Mutating a minibinder against the ATP synthase epsilon chain

The target is the ATP synthase epsilon chain from a Chthoniobacterales bacterium.

Target sequence: MAAKIHFEIVSPAGVSRSGEVDMVVLPTTTGEIGVLPHHEPVMTMLEPGEMAVTHDGKTTYAALGEGFAQITPGRISILTDMVAGEGEIDEDAVAKAVERAQTALANAANLSDEEASALEAGLKRNLAMLGVKRRRRSA

Starting binder: SEEEREKIKEYLQELLNNLKTFPDQFGVEEFIKKMERMAEAVDDDELLEEFEKEKDEALEEIRKKQ

The predicted pose of the binder on its target:
């Protein structure tokens, strides 16, 4: 039958996810990368953003945090600090978290470097989730 | 879970091996920084200690090649 990609996503805070799909688009530090079953081997870093997965003509979306992707023909292995499917994202809660983080960072003189770094990392994850949720609203 | 931690440990080891094998293809410093953040996020002292040891060994090997 048609060639598939076996993907696996592992996360420190989450449950492993895996599946068989036709195509995956990943948010890398150098831009988006589209992966088809026979893609050449590559290792790259992921930035917080949107992952698109196409299976049997249907495309679904998820938010990814920072991480890595190892790609070989027919396989994608992802390690990330966050993965959230579009349906798993509570937009109002995420928007409030974004607002709280932005306010706390505006008062950075009261934060240690570690606290500021953690807030920025969380903010990037939450902005990725908002992007996934809001991107299709105008359709 | 312990199974998820083991998968992450193995993933980080694979990344370090790739950096050692192909140091000219990757931004080694940036990869190492991101790997360290990921290892810290696991919140497992043994995993982090083992990663730091392997990281130091990999960086020394890369330095010797250059």
């Amino acid at each position: 039958m048609a060639a598939k990609i076996h993907f696996e996503i592992v996360s420190p805070a989450g449950v492993s996810r895996s599946g068989e799909v036709d195509m995956v688009v990943l948010p890398t530090t150098t831009g988006e990368i589209g992966v088809l079953p026979h893609h050449e081997p590559v290792m790259t870093m992921l930035e917080p953003g949107e992952m698109a997965v196409t299976h049997d003509g249907k495309t679904t979306y998820a938010a990814l945090g920072e991480g890595f992707a190892q790609i070989t023909p027919g396989r994608i292995s992802i390690l990330t600090d966050m993965v959230a499917g579009e349906g798993e994202i509570d937009e109002d809660a995420v928007a409030k978290a974004v607002e709280r983080a932005q306010t706390a960072l505006a008062n950075a003189a009261n934060l240690s470097d570690e606290e500021a770094s953690a807030l920025e990392a969380g903010l990037k994850r939450n902005l990725a989730m908002l992007g996934v949720k809001r991107r299709r609203r105008s359709a | 879970s312990e199974e998820e931690r083991e998968k992450i440990k193995e993933y980080l080891q694979e990344l370090l091996n790739n950096l050692k094998t192909f140091p000219d293809q990757f931004g080694v410093e940036e990869f190492i920084k991101k790997m360290e953040r990921m290892a810290e996020a696991v919140d497992d002292d043994e995993l982090l200690e083992e990663f730091e040891k392997e990281k130091d060994e990999a960086l020394e090997e890369i330095r010797k090649k250059q």

All structures and changes in binding here come from computation, not measurement.

For L15Q+M35Y, the calculation gives much weaker binding than for the starting design. Binder L15, on helix 1, lies against target M43, F68 and Q70, and M35, on helix 2, meets the same F68. The mutant has no reliable pose, so I can only infer that this greasy patch dislikes the added polarity or bulk.

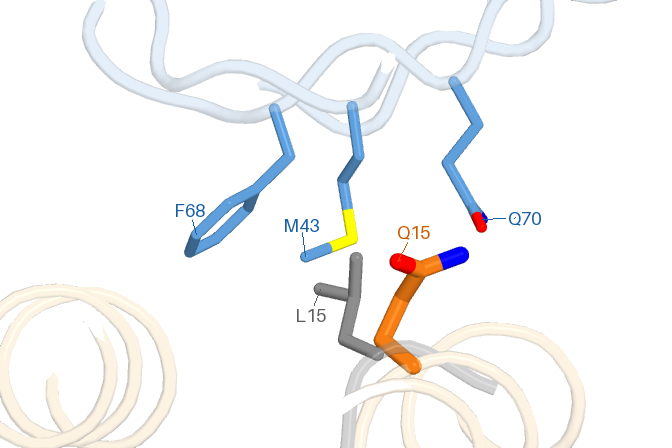
L15Q overlaid on the earlier pose near target M43, F68 and Q70, with the old side chain gray, the new one orange and target residues blue. The close-ups each come from a single predicted structure, whose polar contacts are dashed; the discussion ignores those that don't recur across predictions.

The next mutant is L15K+F31G, predicted to be a far looser binder than the start. It cannot be placed with confidence. Glycine removes the ring that covers target M43, T44, M45 and F68, while lysine brings a charge to the same patch; either could be costly.

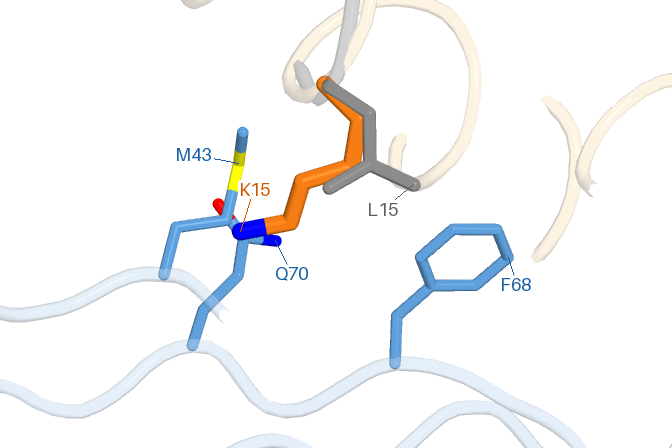
L15K overlaid on the earlier pose, with target M43, F68 and Q70.

Incorporating Y11T+M35F is expected to reduce affinity sharply. Binder Y11 reaches across the target's strands and hydrogen-bonds to the backbone of F68, Q70 and S77. Threonine, presumably too short for that, touches only target L79, and the new F35 hardly reaches target F68.

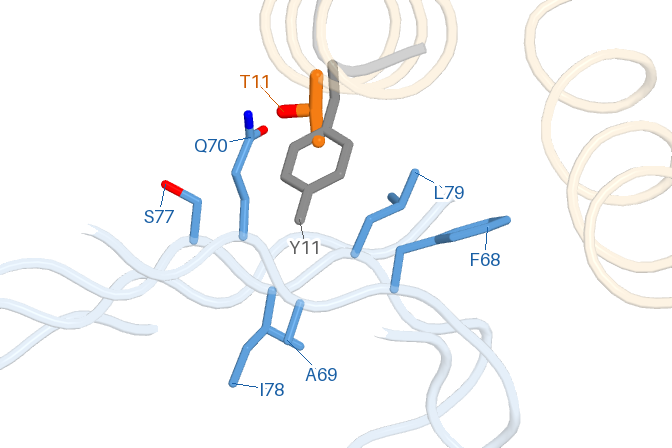
Y11T with target F68, Q70, S77 and L79.

Computed against the start, Y11K+F31M is negative for binding. Lysine forms a salt bridge to target E8 and a hydrogen bond to S77, but sits near the like-charged R75. Methionine gives up target T44, and binder E14 and N18 lose their hydrogen bonds to target Q70.

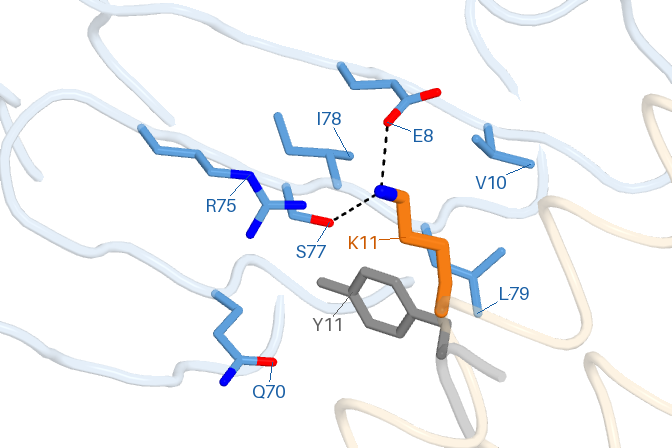
Y11K with target E8, V10, R75 and S77.

The modelled interface after I8E+Y11Q is much less stable. No dependable pose emerges. Binder I8 normally rests on target V10, P12 and L79, probably poor company for a carboxylate, and glutamine lacks the tyrosine's broad packing surface.

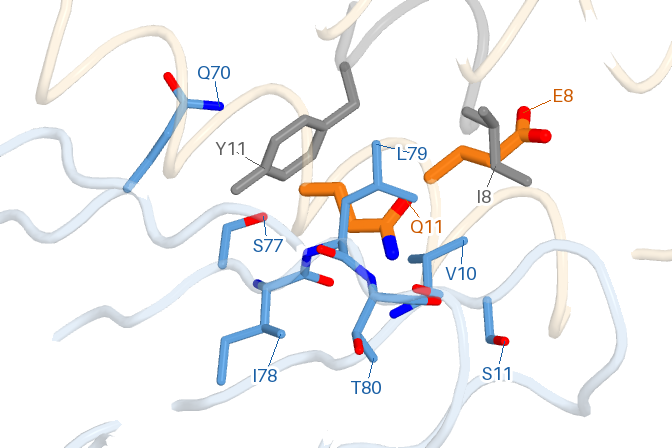
I8E+Y11Q overlaid on the earlier pose, with target V10, Q70 and L79.

For E14A+L19I, computed binding is far weaker. Alanine cannot keep the hydrogen bond to target Q70, and binder N18 loses its own as well. Isoleucine gives up the leucine's glancing contact with target M43, from which binder F26 also comes away.

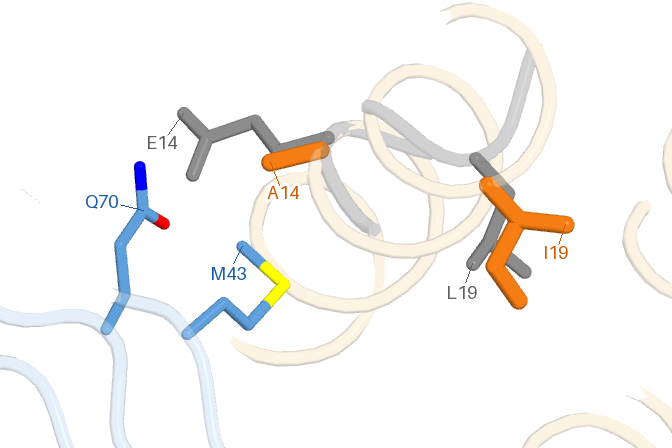
E14A+L19I with target M43 and Q70.

With E14K+N18S, the predicted result is a looser binder than the start. Serine still touches target M43, but neither new side chain hydrogen-bonds to target Q70, which may account for the loss.

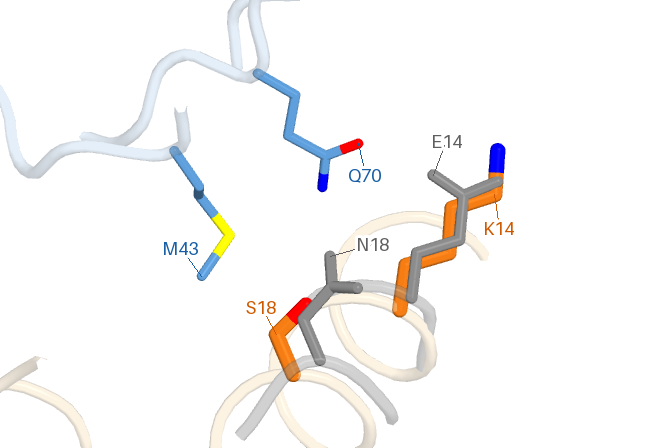
E14K+N18S with target M43 and Q70.

Introducing E14H+M38W is predicted to cut affinity severely. Binder M38 fits among target P12, L79, T80 and D81, where a rigid indole may be too large. The mutant's pose is uncertain, though, and histidine also replaces a hydrogen-bond partner of target Q70.

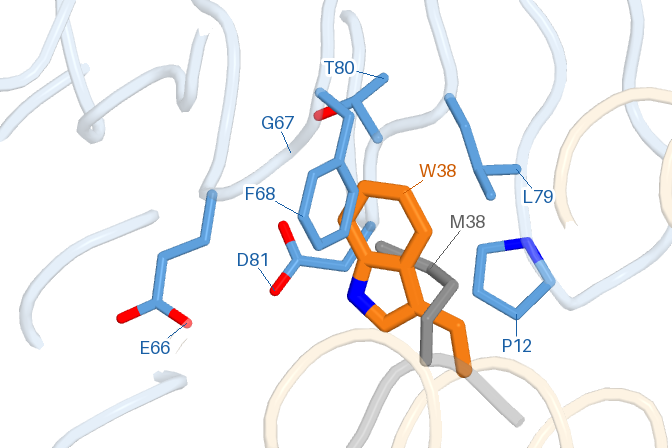
M38W with target P12, L79, T80 and D81.

Set against the start, I8W+M38T computes as strongly negative for binding. Tryptophan keeps the isoleucine's neighbors and adds target S11, but threonine retains only target L79. Binder Y11 also loses some of its hold on target F68 and Q70, suggesting that the disturbance spreads.

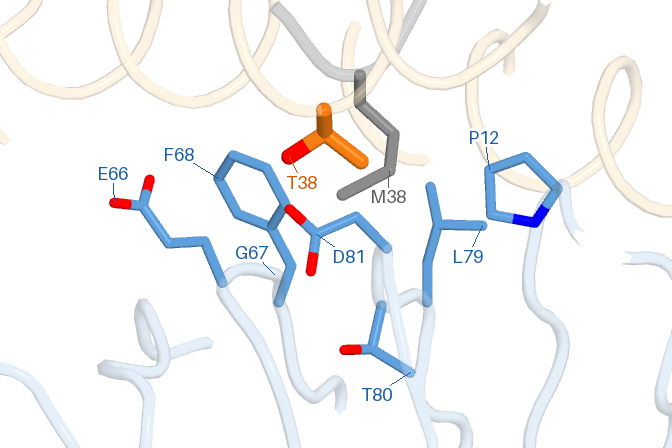
M38T with target P12, L79, T80 and D81.

After E4I+L15G, the interface is predicted to be more stable. Isoleucine trades a hydrogen bond to the backbone of target S16 for packing across V10, G14 and S16. Glycine sheds the leucine's contacts, but the binder backbone at 11 and 15 now hydrogen-bonds to target Q70, perhaps because the helix can come closer. Both mutations are carried forward in the best design so far.

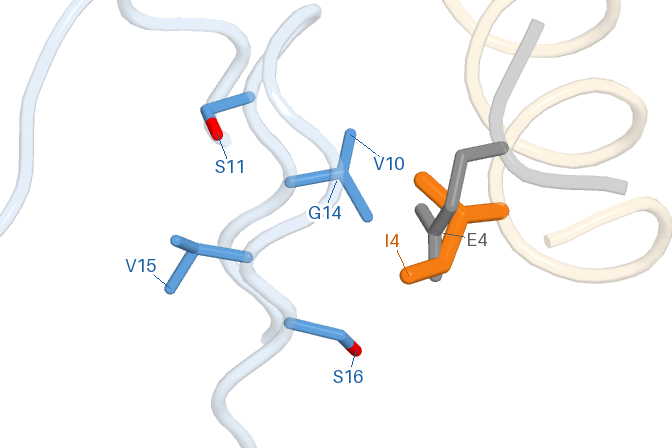
E4I with target V10, G14 and S16.

For I8T+F31M, the calculation gives much weaker binding than for that new design. Threonine loses target V10, and methionine loses target F68. Both helices thus surrender hydrophobic contact, a likely cause of the drop.

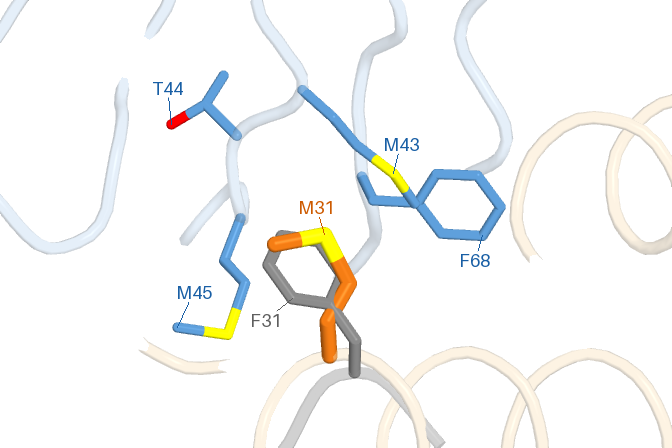
F31M with target M43, T44, M45 and F68.

Next is Y11A+F26K, modelled as a looser binder than the best design so far. Alanine keeps the backbone hydrogen bond to target Q70 and touches L79, but cannot reach E8 or S77. Lysine in the binder's loop lets go of target M43, and the salt bridge from binder K7 to target E8 disappears.

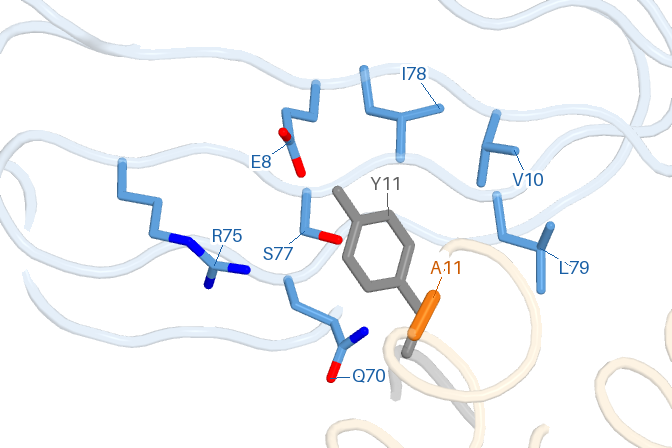
Y11A with target E8, Q70, S77 and L79.

Incorporating I4L+F31I is expected to lower affinity greatly. Leucine misses target S16, while isoleucine misses target T44 and F68. Both positions remain hydrophobic, so shape and reach seem to matter as well as greasiness.

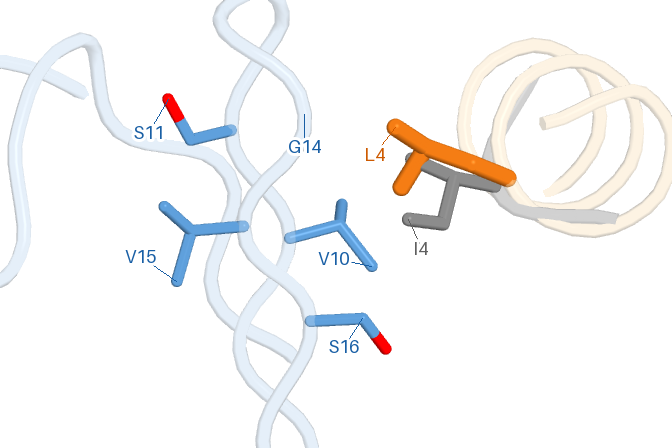
I4L with target V10, G14 and S16.

Computed against the best design so far, Y11K+K34L is positive for binding. K11 lays its aliphatic stem along target V10, I78 and L79, forms a salt bridge to E8 and hydrogen-bonds to S77. L34 gives up a salt bridge to target E66 but packs across M45, E66, G67 and F68. Y11K was predicted to lose when paired with F31M in the starting design, so its partner or background apparently matters. Both mutations are kept.

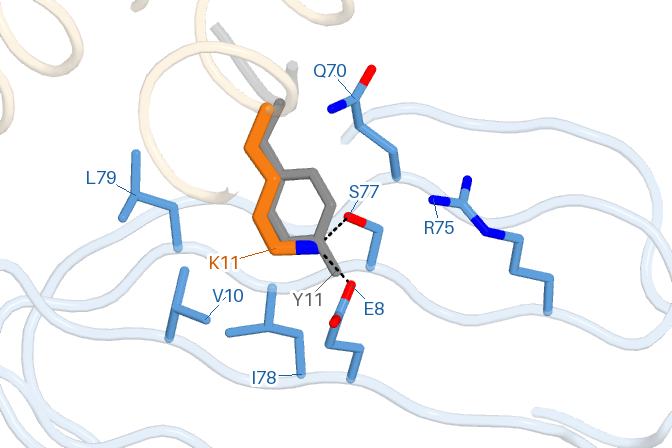
Y11K with target E8, V10, S77 and L79.

The predicted interface after G15Q+E30P is less stable than that of the updated design. Glutamine gains contact with target F68 and proline still touches M45, so the contacts offer little explanation. Proline may strain helix 2, or a side chain at 15 may hold helix 1 away.

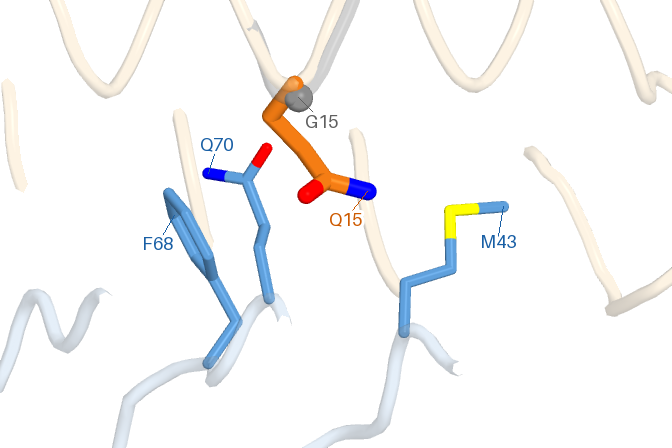
G15Q with target M43, F68 and Q70.

For K7F+R37D, computed binding is far weaker. The mutant finds no trustworthy pose. Binder K7 and R37 form salt bridges to target E8 and E66, respectively; neither replacement can do so, and aspartate probably repels E66.

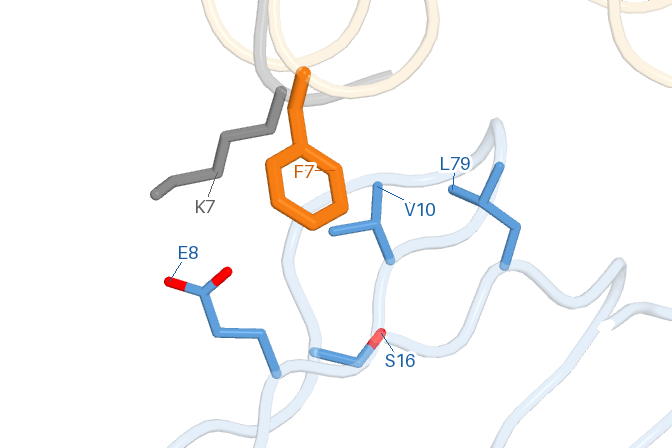
K7F with target E8, V10, S16 and L79.

With F31P+L34Q, the prediction is a much looser binder than the best design so far. Proline retains only target M45, and glutamine keeps the leucine's neighbors except for target F68. Both positions therefore leave that ring, and proline may also distort the helix.

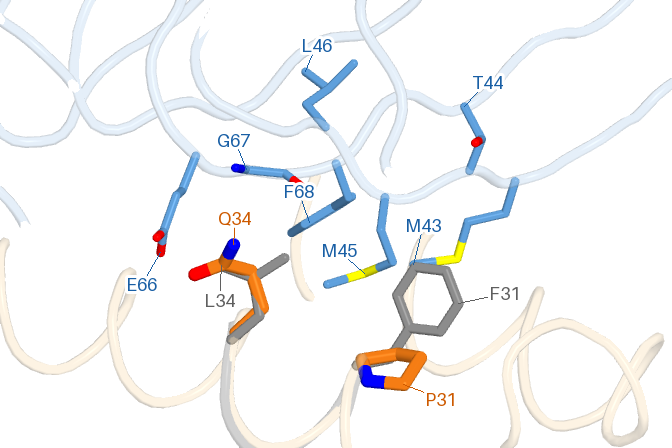
F31P+L34Q with target M43, M45, E66 and F68.

Introducing E30W+F31R is expected to reduce affinity steeply. With no reliable pose, the reason is a guess: arginine puts a charge where phenylalanine meets target M43, M45 and F68, and tryptophan may crowd M45.

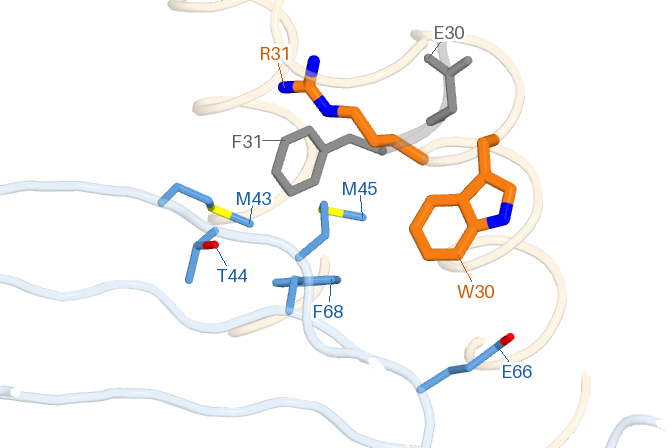
E30W+F31R with target M43, M45 and F68.

Against the best design so far, K7R+L12Q computes as strongly negative for binding. Arginine preserves the salt bridge to target E8, but glutamine abandons target L79. Binder I4 and I8 also lose target S16 and V10, respectively, suggesting that helix 1 sits less well.

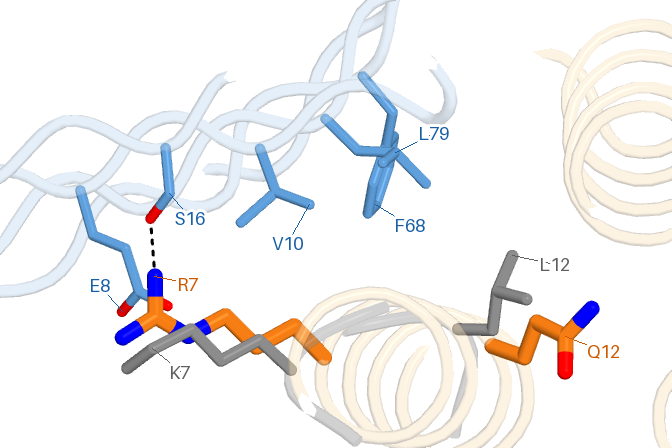
K7R+L12Q with target E8, V10 and L79.

The best design overall is E4I+Y11K+L15G+K34L, predicted to bind far better than the start, with a confidently modelled interface.

Final binder: SEEIREKIKEKLQEGLNNLKTFPDQFGVEEFIKLMERMAEAVDDDELLEEFEKEKDEALEEIRKKQ

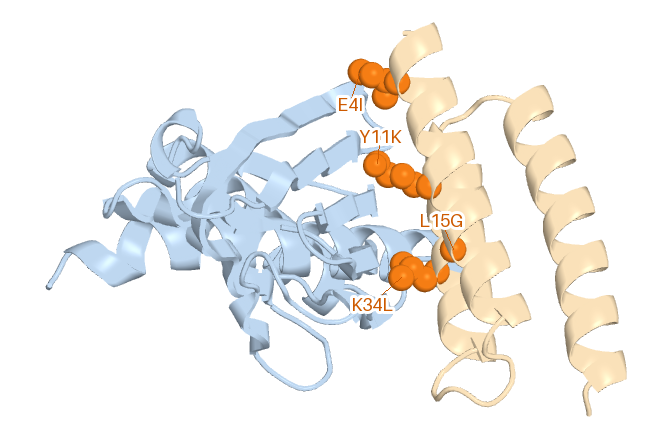
The final complex, with the target pale blue, the binder pale orange and side chains that differ from the start as orange spheres.

The predictions favor a binder that covers two hydrophobic patches on the target's strands, though paired mutations leave each residue's share uncertain. Target M43, M45 and F68 are best served by aromatic F31, flanked by nonpolar L34 and M35. The surface around target V10, P12 and L79 suits aliphatic I4, I8 and L12 and the long, flexible M38. At the edges, the models favor positive side chains, K7 and K11 for target E8 and R37 for target E66. Glycine at binder position 15 accompanies a backbone hydrogen bond from position 11 to target Q70, and E14 and N18 are best left alone.

The predictions argue against replacing binder F31, putting polar residues at 8 or 12, placing long polar side chains at 15, shrinking or enlarging M38, removing the positive charges at 7 and 37 together, or introducing proline into helix 2.